Q: How does an antibody grip a surface that mixes acidic side chains, exposed aromatic rings and strands with backbone groups open to hydrogen bonding? That is the problem posed by this site on a DUF1653 domain-containing protein from Bacillus.

The target is: MRVKDLILNQFTKGKKYEITHYDEDNGFTKYKGAVEAIDSTSIFVIVYECDGEKDEGSTWIHWREIDAIEEIE

The starting antibody Fv is: VH: EVQLVESGGGLVQPGRSLRLSCTASGFTFSDYYMSWVRQAPGKGLEWVAEIENKKYDYHTEYAESVKGRFTISRDDSKSIVYLQMNSLRTEDTALYYCTRVNYYKDKKRPNTYYYLDVWGKGTTVTVSS VL: DIQMTQSPSSVSASVGDRVTITCRASQSVYNHLNWYQQKPGKAPKLLIYAASSLQSGVPSRFSGSGSGTDFTLTISSLQPEDFASYFCQQQFLWPYTFGGGTKVEME

Computed backbone of the complex, before any changes:
């Protein structure tokens, strides 16, 4: 099983997660958001919190940039 | 000056192969995704293929109309992106553009947006009996 | 695939006119929508990205609006150099489909 598949399979469309994202330019960022799409390499997240602060936005996050995942119940 | 120069187009019979090349200059090629877009004579634009950079494992995606026949690849040491076109059909007749994929990402916002900010002049592929 | 329906297919207009071009996606692309201009015999040129963000060097008479499925490109006062074809493109999900184009031509 490819590591990409292990990571991407943790997500279910419509569910909320806390995702620790690593980006070479910006370092670690912790998002809370709902996953609204999943493609072959990435997840699309509608974000409502960024690093503990209320936020608003959306982004594609590549599986290689996902450092940690926690489902929010 | 940022430039993309395509080459390798020509007249070929159906079922034959061609390889297009796109030489990039004026920017750090390895930092960007690259794409091919084509335009049939008198028609609109059709996205063909995209290749990500080394950071993202050179991941590739294709339009359904070319999947299995076309292969996009890149050589970062030469700053060249390729399109290998096999089993060519008459409907593949088009002007083929090489494009650079750029993005905007707010440092404090989780927004990332991709767009085709640099285009070559294109190279013509004609597939005809 | 996300289908992009662009209208009108052509419009006849005069210099100074306000021109509005629409683009509809078959499903939400959020604001991942770009607009390109193409003059005859030339490569396309990026005008707008992220639905409403103007690319550097593009005149302010061009504007984009919309989100989700419905998008609009507006030229507030048409100039002679604006007679061209215009294409929308979604860049949300592969394949990154283009609209069919709108030709803006002199009346």

A: It has to match charge, shape and hydrogen bonding at once. None of these binders has been made or assayed, so structures and outcomes alike are predictions. Numbering runs sequentially along each chain, not by an antibody scheme. Antibody residues are marked heavy or light, and the rest belong to the target.

Q: What does heavy R to K at position 109, in CDR-H3, do?

A: Predicted binding is weaker. The arginine forms a salt bridge with target D55, whereas lysine only grazes D55 and E56, so positive charge alone does not preserve that pairing.

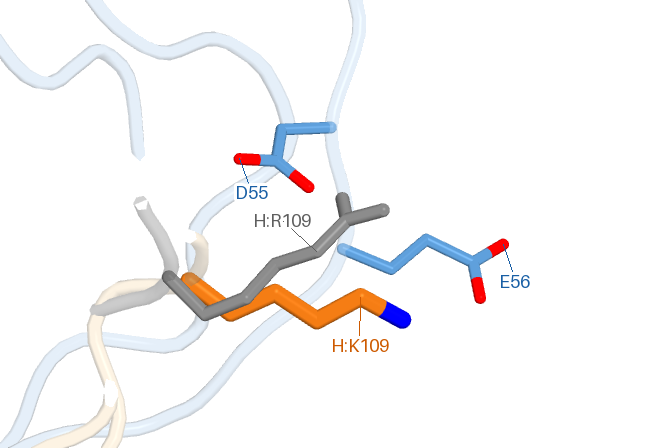
Heavy R to K at position 109 near D55 and E56, with the old side chain gray, the new one orange and target residues blue. Each close-up shows one of several predicted models, with close polar atoms joined by dashes; some don't hold up in repeat predictions, and the text doesn't count them.

Q: What about four heavy mutations: K to L at position 105, R to S at 109, N to S at 111 and Y to T at 113?

A: This candidate is inferior by the score. Salt bridges from heavy 105 to D23 and heavy 109 to D55 disappear, along with heavy 111's hydrogen bond to the S58 backbone. No single loss can be blamed.

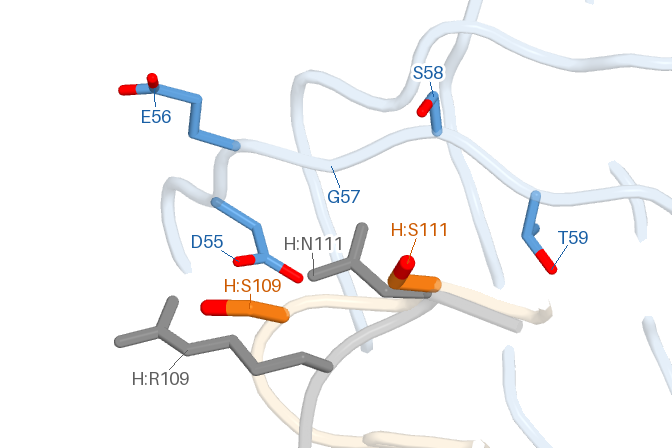
Heavy N to S at position 111 and R to S at 109, with target D55 through T59.

Q: And heavy R to F at position 109?

A: Predicted binding is about unchanged, so the starting design remains the current lead. The ring lies against Y31, V47, C50, E56 and G57, while heavy K108 takes over the D55 salt bridge. Those gains may offset the arginine's removal and some lost packing by heavy P110.

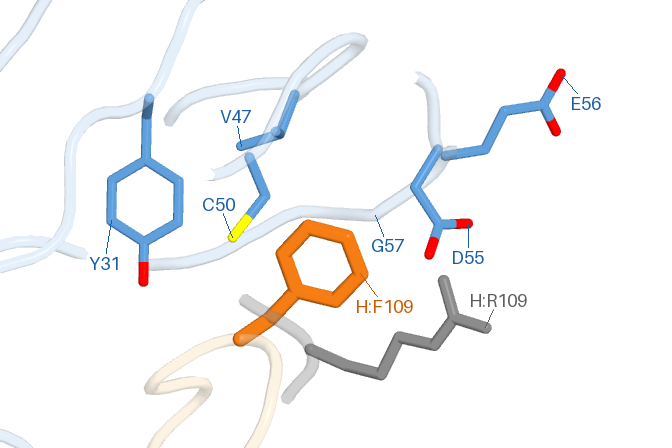
Heavy R to F at position 109, with target Y31, V47, C50 and D55.

Q: How does heavy T to D at position 112 fare?

A: It is predicted to bind more tightly and becomes the current lead. Aspartate keeps the threonine's hydrogen bond to T59, rests against that residue and adds a hydrogen bond to the W60 backbone. A carboxylate is a good partner for a backbone NH, which may explain the gain, even though heavy K105 loses its bridge to D23.

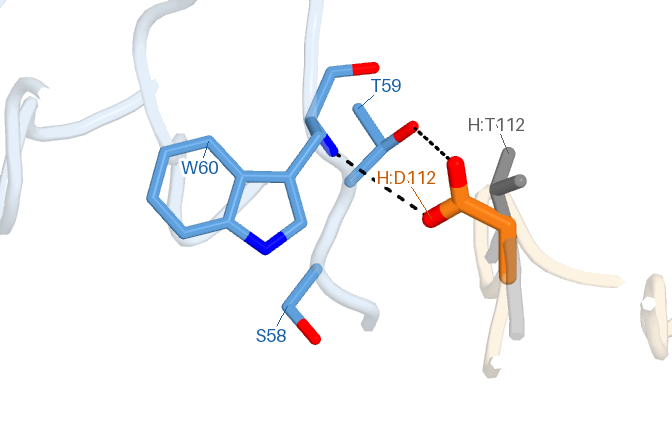
Heavy T to D at position 112, with target S58, T59 and W60.

Q: From there, what of heavy K to A at position 55 with R to E at 109?

A: Predicted binding is far weaker. Heavy K55, in CDR-H2, bridges D23 and D25 in the current lead, which alanine cannot do. Heavy 109 trades a hydrogen bond to the E56 backbone for a negative charge beside D55. Lost attraction and added repulsion probably both contribute.

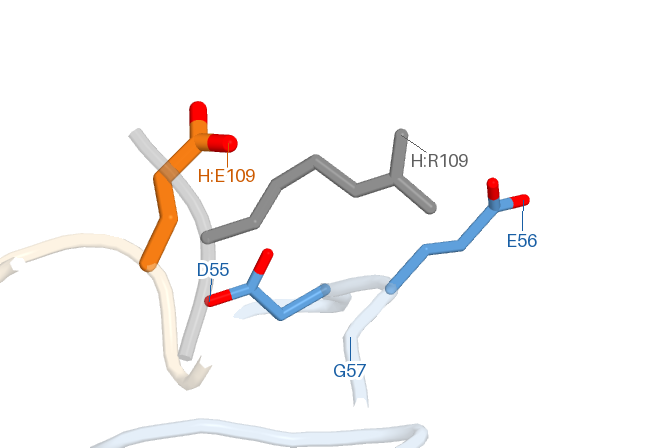
Heavy R to E at position 109, with target D55, E56 and G57.

Q: Suppose the heavy chain takes K to R at position 55, H to Y at 59, R to Y at 109 and P to Y at 110.

A: That is predicted to destabilize the complex. Heavy R55 pairs with E24 instead of D23 and D25, and heavy 109 loses its E56 bond. Heavy Y59 and Y110 gain neighbors, but the proline's backbone-to-backbone bonds with S58 and T59 go. The extra contacts apparently do not compensate.

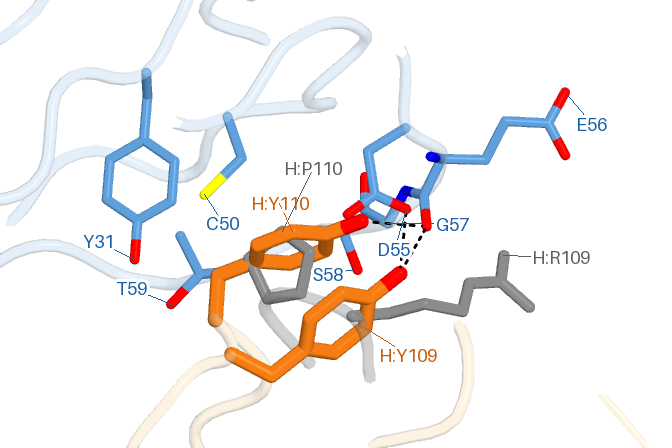
Heavy P to Y at position 110 and R to Y at 109, with target Y31, C50 and D55 through T59.

Q: What about heavy K to L at position 55 and Y to H at 56, with light F to L at 92 and W to K at 94?

A: The candidate is predicted to bind much more weakly. Heavy 55 loses its salt bridges and heavy 56 lets go of E65. In CDR-L3, light 92 retains F44 but leaves A37 and W60, and light 94 leaves D39.

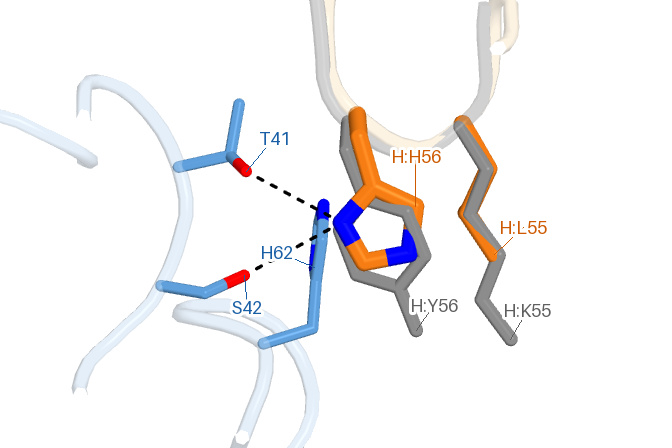
Heavy Y to H at position 56 and K to L at 55 near target T41, S42 and H62, with the old binder laid onto the new pose.

Q: And heavy D to V at position 112 alone?

A: It is inferior by the score. Valine's side chain cannot hydrogen bond to T59 or the W60 backbone, and only brushes the strand. Heavy K105 regains D23, apparently too little to make up the difference.

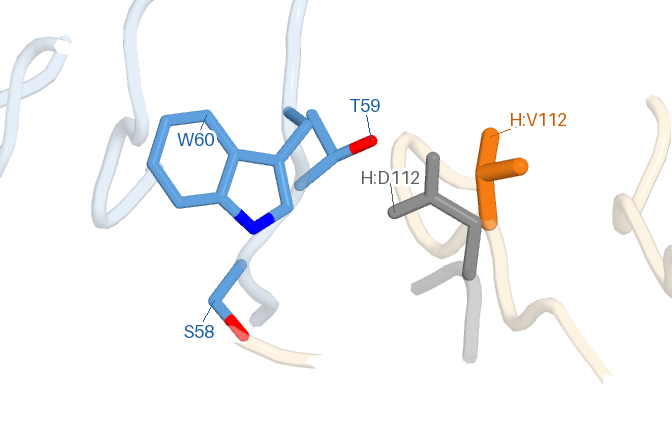
Heavy D to V at position 112, with target S58, T59 and W60.

Q: What does heavy H to P at position 59 do?

A: Predicted binding is weaker. Proline keeps this CDR-H2 position against T41 but lacks the histidine's hydrogen bond to S40, a plausible cause. Heavy R109 also loses its E56 bond.

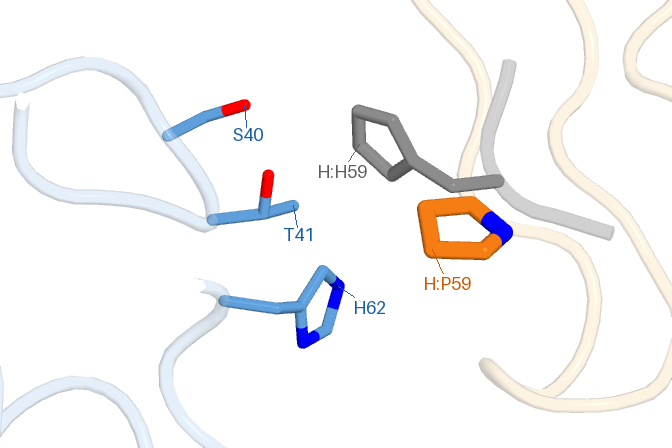
Heavy H to P at position 59, with target S40, T41 and H62.

Q: How about heavy Y to W at position 56 and N to D at 111, with light H to F at 32 and F to V at 92?

A: This is far inferior by the score. In the current lead, heavy Y56 bonds to E65, heavy N111 bonds to the S58 backbone, and light F92 meets A37, F44 and W60. The candidate cannot be placed reliably on the target, so its contacts offer no explanation.

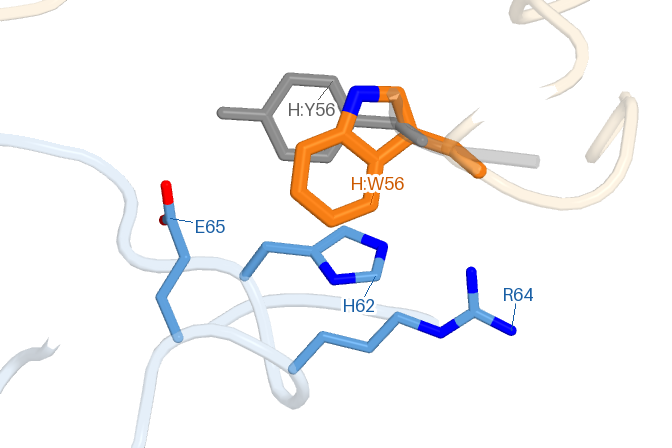
Heavy Y to W at position 56, with target H62, R64 and E65.

Q: And heavy D to E at position 57 with light F to L at 92?

A: The pair is predicted to bind more weakly. Glutamate preserves the salt bridge to R64. Leucine keeps F44 and bonds to W60 through its own backbone, but loses the ring's packing against A37 and W60. That seems the likelier cause, though neither mutation is isolated.

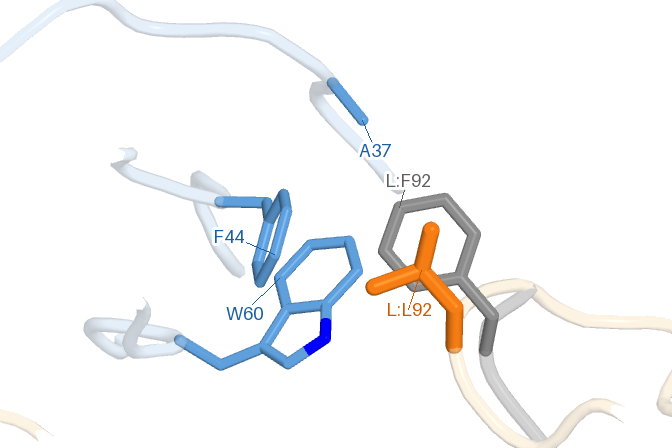
Light F to L at position 92, with target A37, F44 and W60.

Q: What of heavy R to K at position 109, N to L at 111 and D to Q at 112, with light L to I at 93?

A: They are predicted to destabilize the complex. Light 93 still leans on W60, but the three heavy positions surrender their hydrogen bonds to E56, S58, T59 and W60. Heavy L111's new contact with G57 seems a poor exchange.

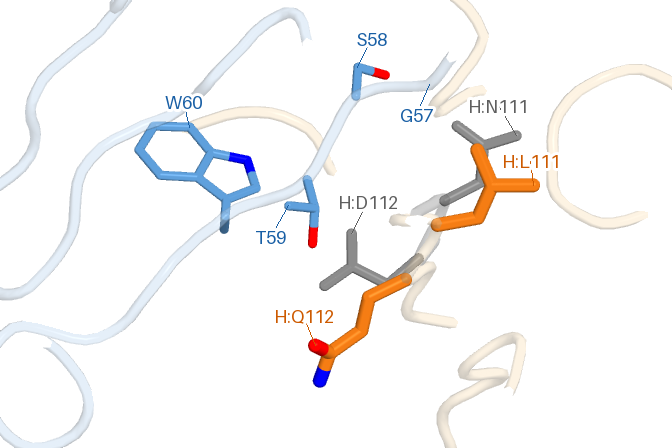
Heavy D to Q at position 112 and N to L at 111, with target G57 through W60.

Q: Suppose heavy R to H at position 109 and D to K at 112 accompany light V to I at 29 and W to Y at 94.

A: The candidate is about level by the score, and the current lead stays. The pose shifts: heavy 112 loses its strand bonds, and heavy P110 and light 94 lose packing. In return, heavy H109 meets Y31 and bonds to D55, while heavy K105 bridges D23 and D25. This different arrangement may be why losing the aspartate is tolerated here.

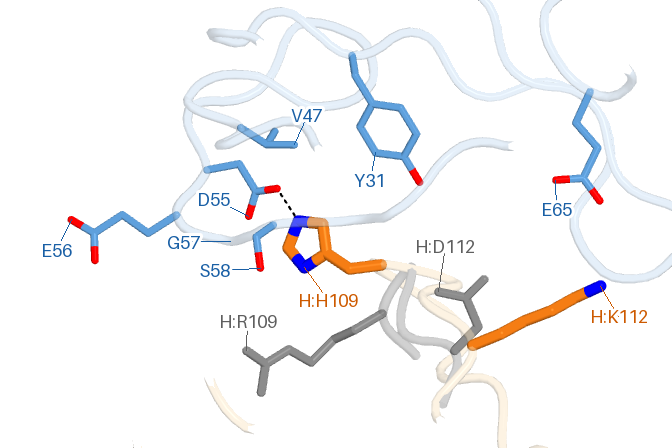
Heavy R to H at position 109 and D to K at 112 near target Y31, D55 and E65, with the old binder laid onto the new pose.

Q: And heavy D to P at position 112?

A: It is predicted to bind more weakly. Proline makes no lasting contact, so the bonds to T59 and W60 vanish. Nearby heavy P110 also loses its backbone pairing with S58, suggesting that the disturbance spreads along the loop.

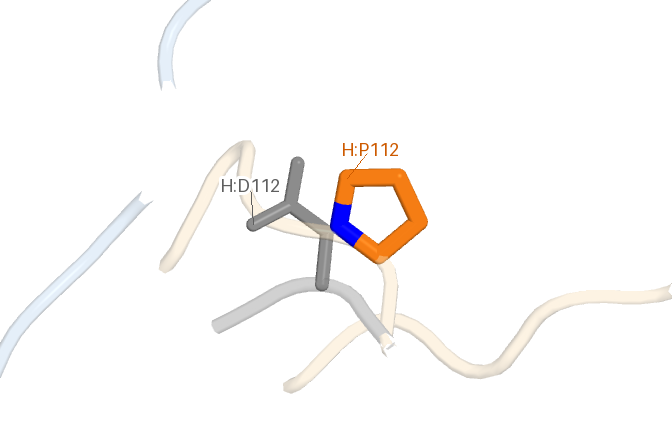
Heavy D to P at position 112, with the old binder laid onto the new pose.

Q: What about heavy Y to F at position 56 and R to S at 109, with light Y to W at 30 and L to V at 93?

A: Predicted binding is much weaker. Without its hydroxyl, heavy 56 still sits against H62 and E65 but cannot hydrogen bond to E65, and heavy 109 loses its E56 bond. Both light positions keep their partners, with light W30 adding E36. The contacts only partly explain so large a drop.

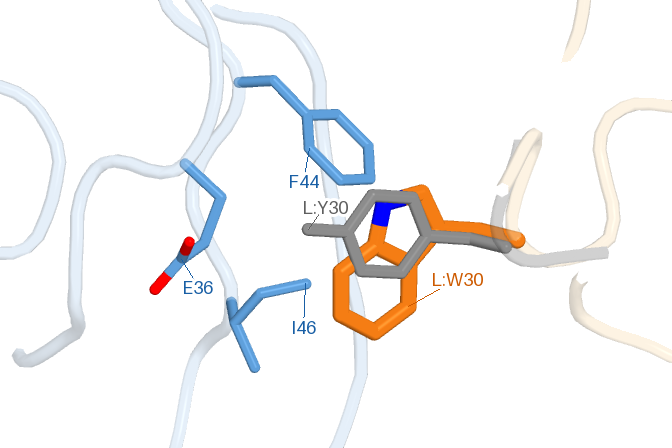
Light Y to W at position 30, with target E36, F44 and I46.

Q: How do heavy E to M at position 52, R to K at 109 and L to M at 116 fare with light H to K at 32?

A: They are predicted to stabilize the complex, and all four enter the current lead. In CDR-L1, light K32 replaces a glancing histidine, lying along F44 and hydrogen bonding to the side chain and backbone of S58. Heavy K105 gains bonds to T59 and the W60 backbone. Heavy M52 and K109 scarcely reach the target, and heavy M116 has no stable contact. Light K32 is a plausible contributor, but the credit belongs to the set.

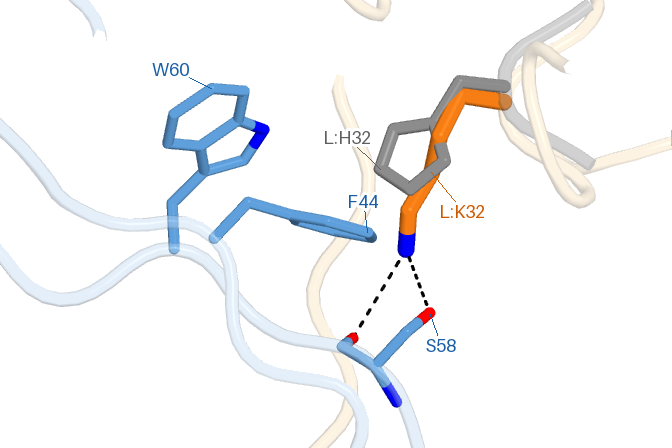
Light H to K at position 32, with target F44, S58 and W60.

Q: And heavy V to D at position 101 with D to E at 106?

A: This candidate is superior by the score and becomes the current lead. Neither CDR-H3 position holds a target contact before or after, and heavy N111 and light K32 both lose bonds to the S58 backbone. The contacts do not explain the gain.

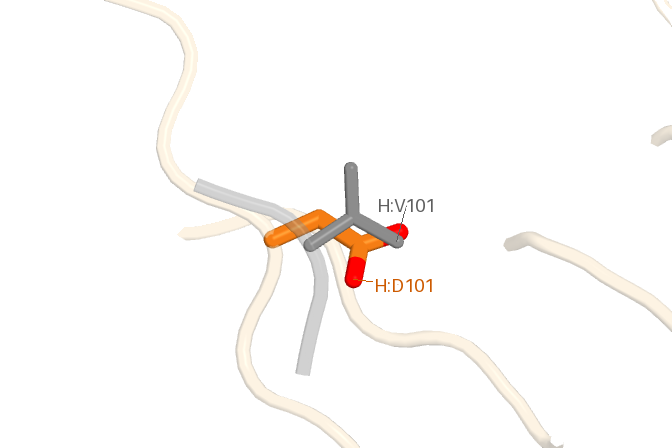
Heavy V to D at position 101, with no target residue close enough to draw.

Q: What of heavy Y to V at position 56, D to K at 57 and K to T at 108, with light F to Y at 92?

A: Predicted binding is far weaker. No dependable pose emerges, so the new contacts are unknown. The replaced residues engage H62, E65, R64, the F28 backbone, F44 and W60. Reversing the charge that faces R64 could be costly, but that is only an inference.

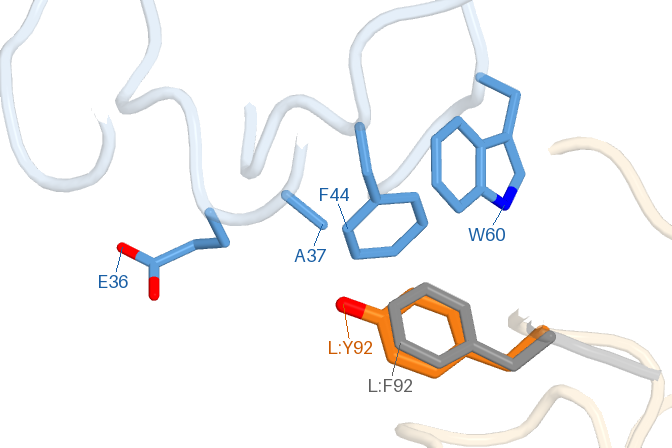
Light F to Y at position 92, with target E36, A37, F44 and W60.

Q: Which design is best overall?

A: It carries heavy E to M at position 52, V to D at 101, D to E at 106, R to K at 109, T to D at 112 and L to M at 116, plus light H to K at 32. It is predicted to bind far more tightly than the start, with a confidently modelled interface.

Its sequence is: VH: EVQLVESGGGLVQPGRSLRLSCTASGFTFSDYYMSWVRQAPGKGLEWVAEIMNKKYDYHTEYAESVKGRFTISRDDSKSIVYLQMNSLRTEDTALYYCTRDNYYKEKKKPNDYYYMDVWGKGTTVTVSS VL: DIQMTQSPSSVSASVGDRVTITCRASQSVYNKLNWYQQKPGKAPKLLIYAASSLQSGVPSRFSGSGSGTDFTLTISSLQPEDFASYFCQQQFLWPYTFGGGTKVEME

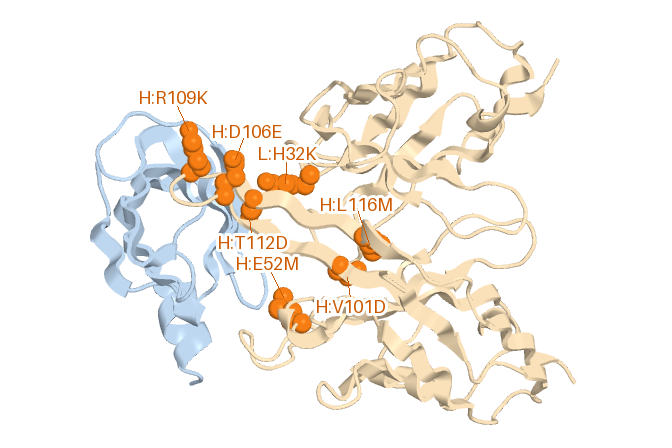
The final complex, with the target pale blue, the binder pale orange and side chains that differ from the start as orange spheres.

Q: So what does this target want from a binder?

A: The predictions favor hydrogen bonds to the strand from S58 to W60. Aspartate at heavy 112 has the clearest support, outdoing threonine, valine and proline in single mutations. Heavy Y103, K105 and P110 also bond to this strand, with the proline nestled against Y31 and V47.

In CDR-H2, they favor complementary polar groups: heavy K55 facing the acids around D23, heavy D57 facing R64, heavy Y56's hydroxyl on E65 and heavy H59 bonding to S40. On the light chain, they favor aromatic and nonpolar cover for F44, I46 and W60, supplied by light Y30, F92, L93 and the stem of light K32. Apart from heavy H59, these preferences rest on modelled contacts and combined mutations.

Heavy 109 is more permissive, accepting phenylalanine at no clear cost. The predictions argue against putting an acid there beside D55, stripping the charge from heavy 55, shrinking light 92, or giving up CDR-H2 and strand hydrogen bonds merely for more packing.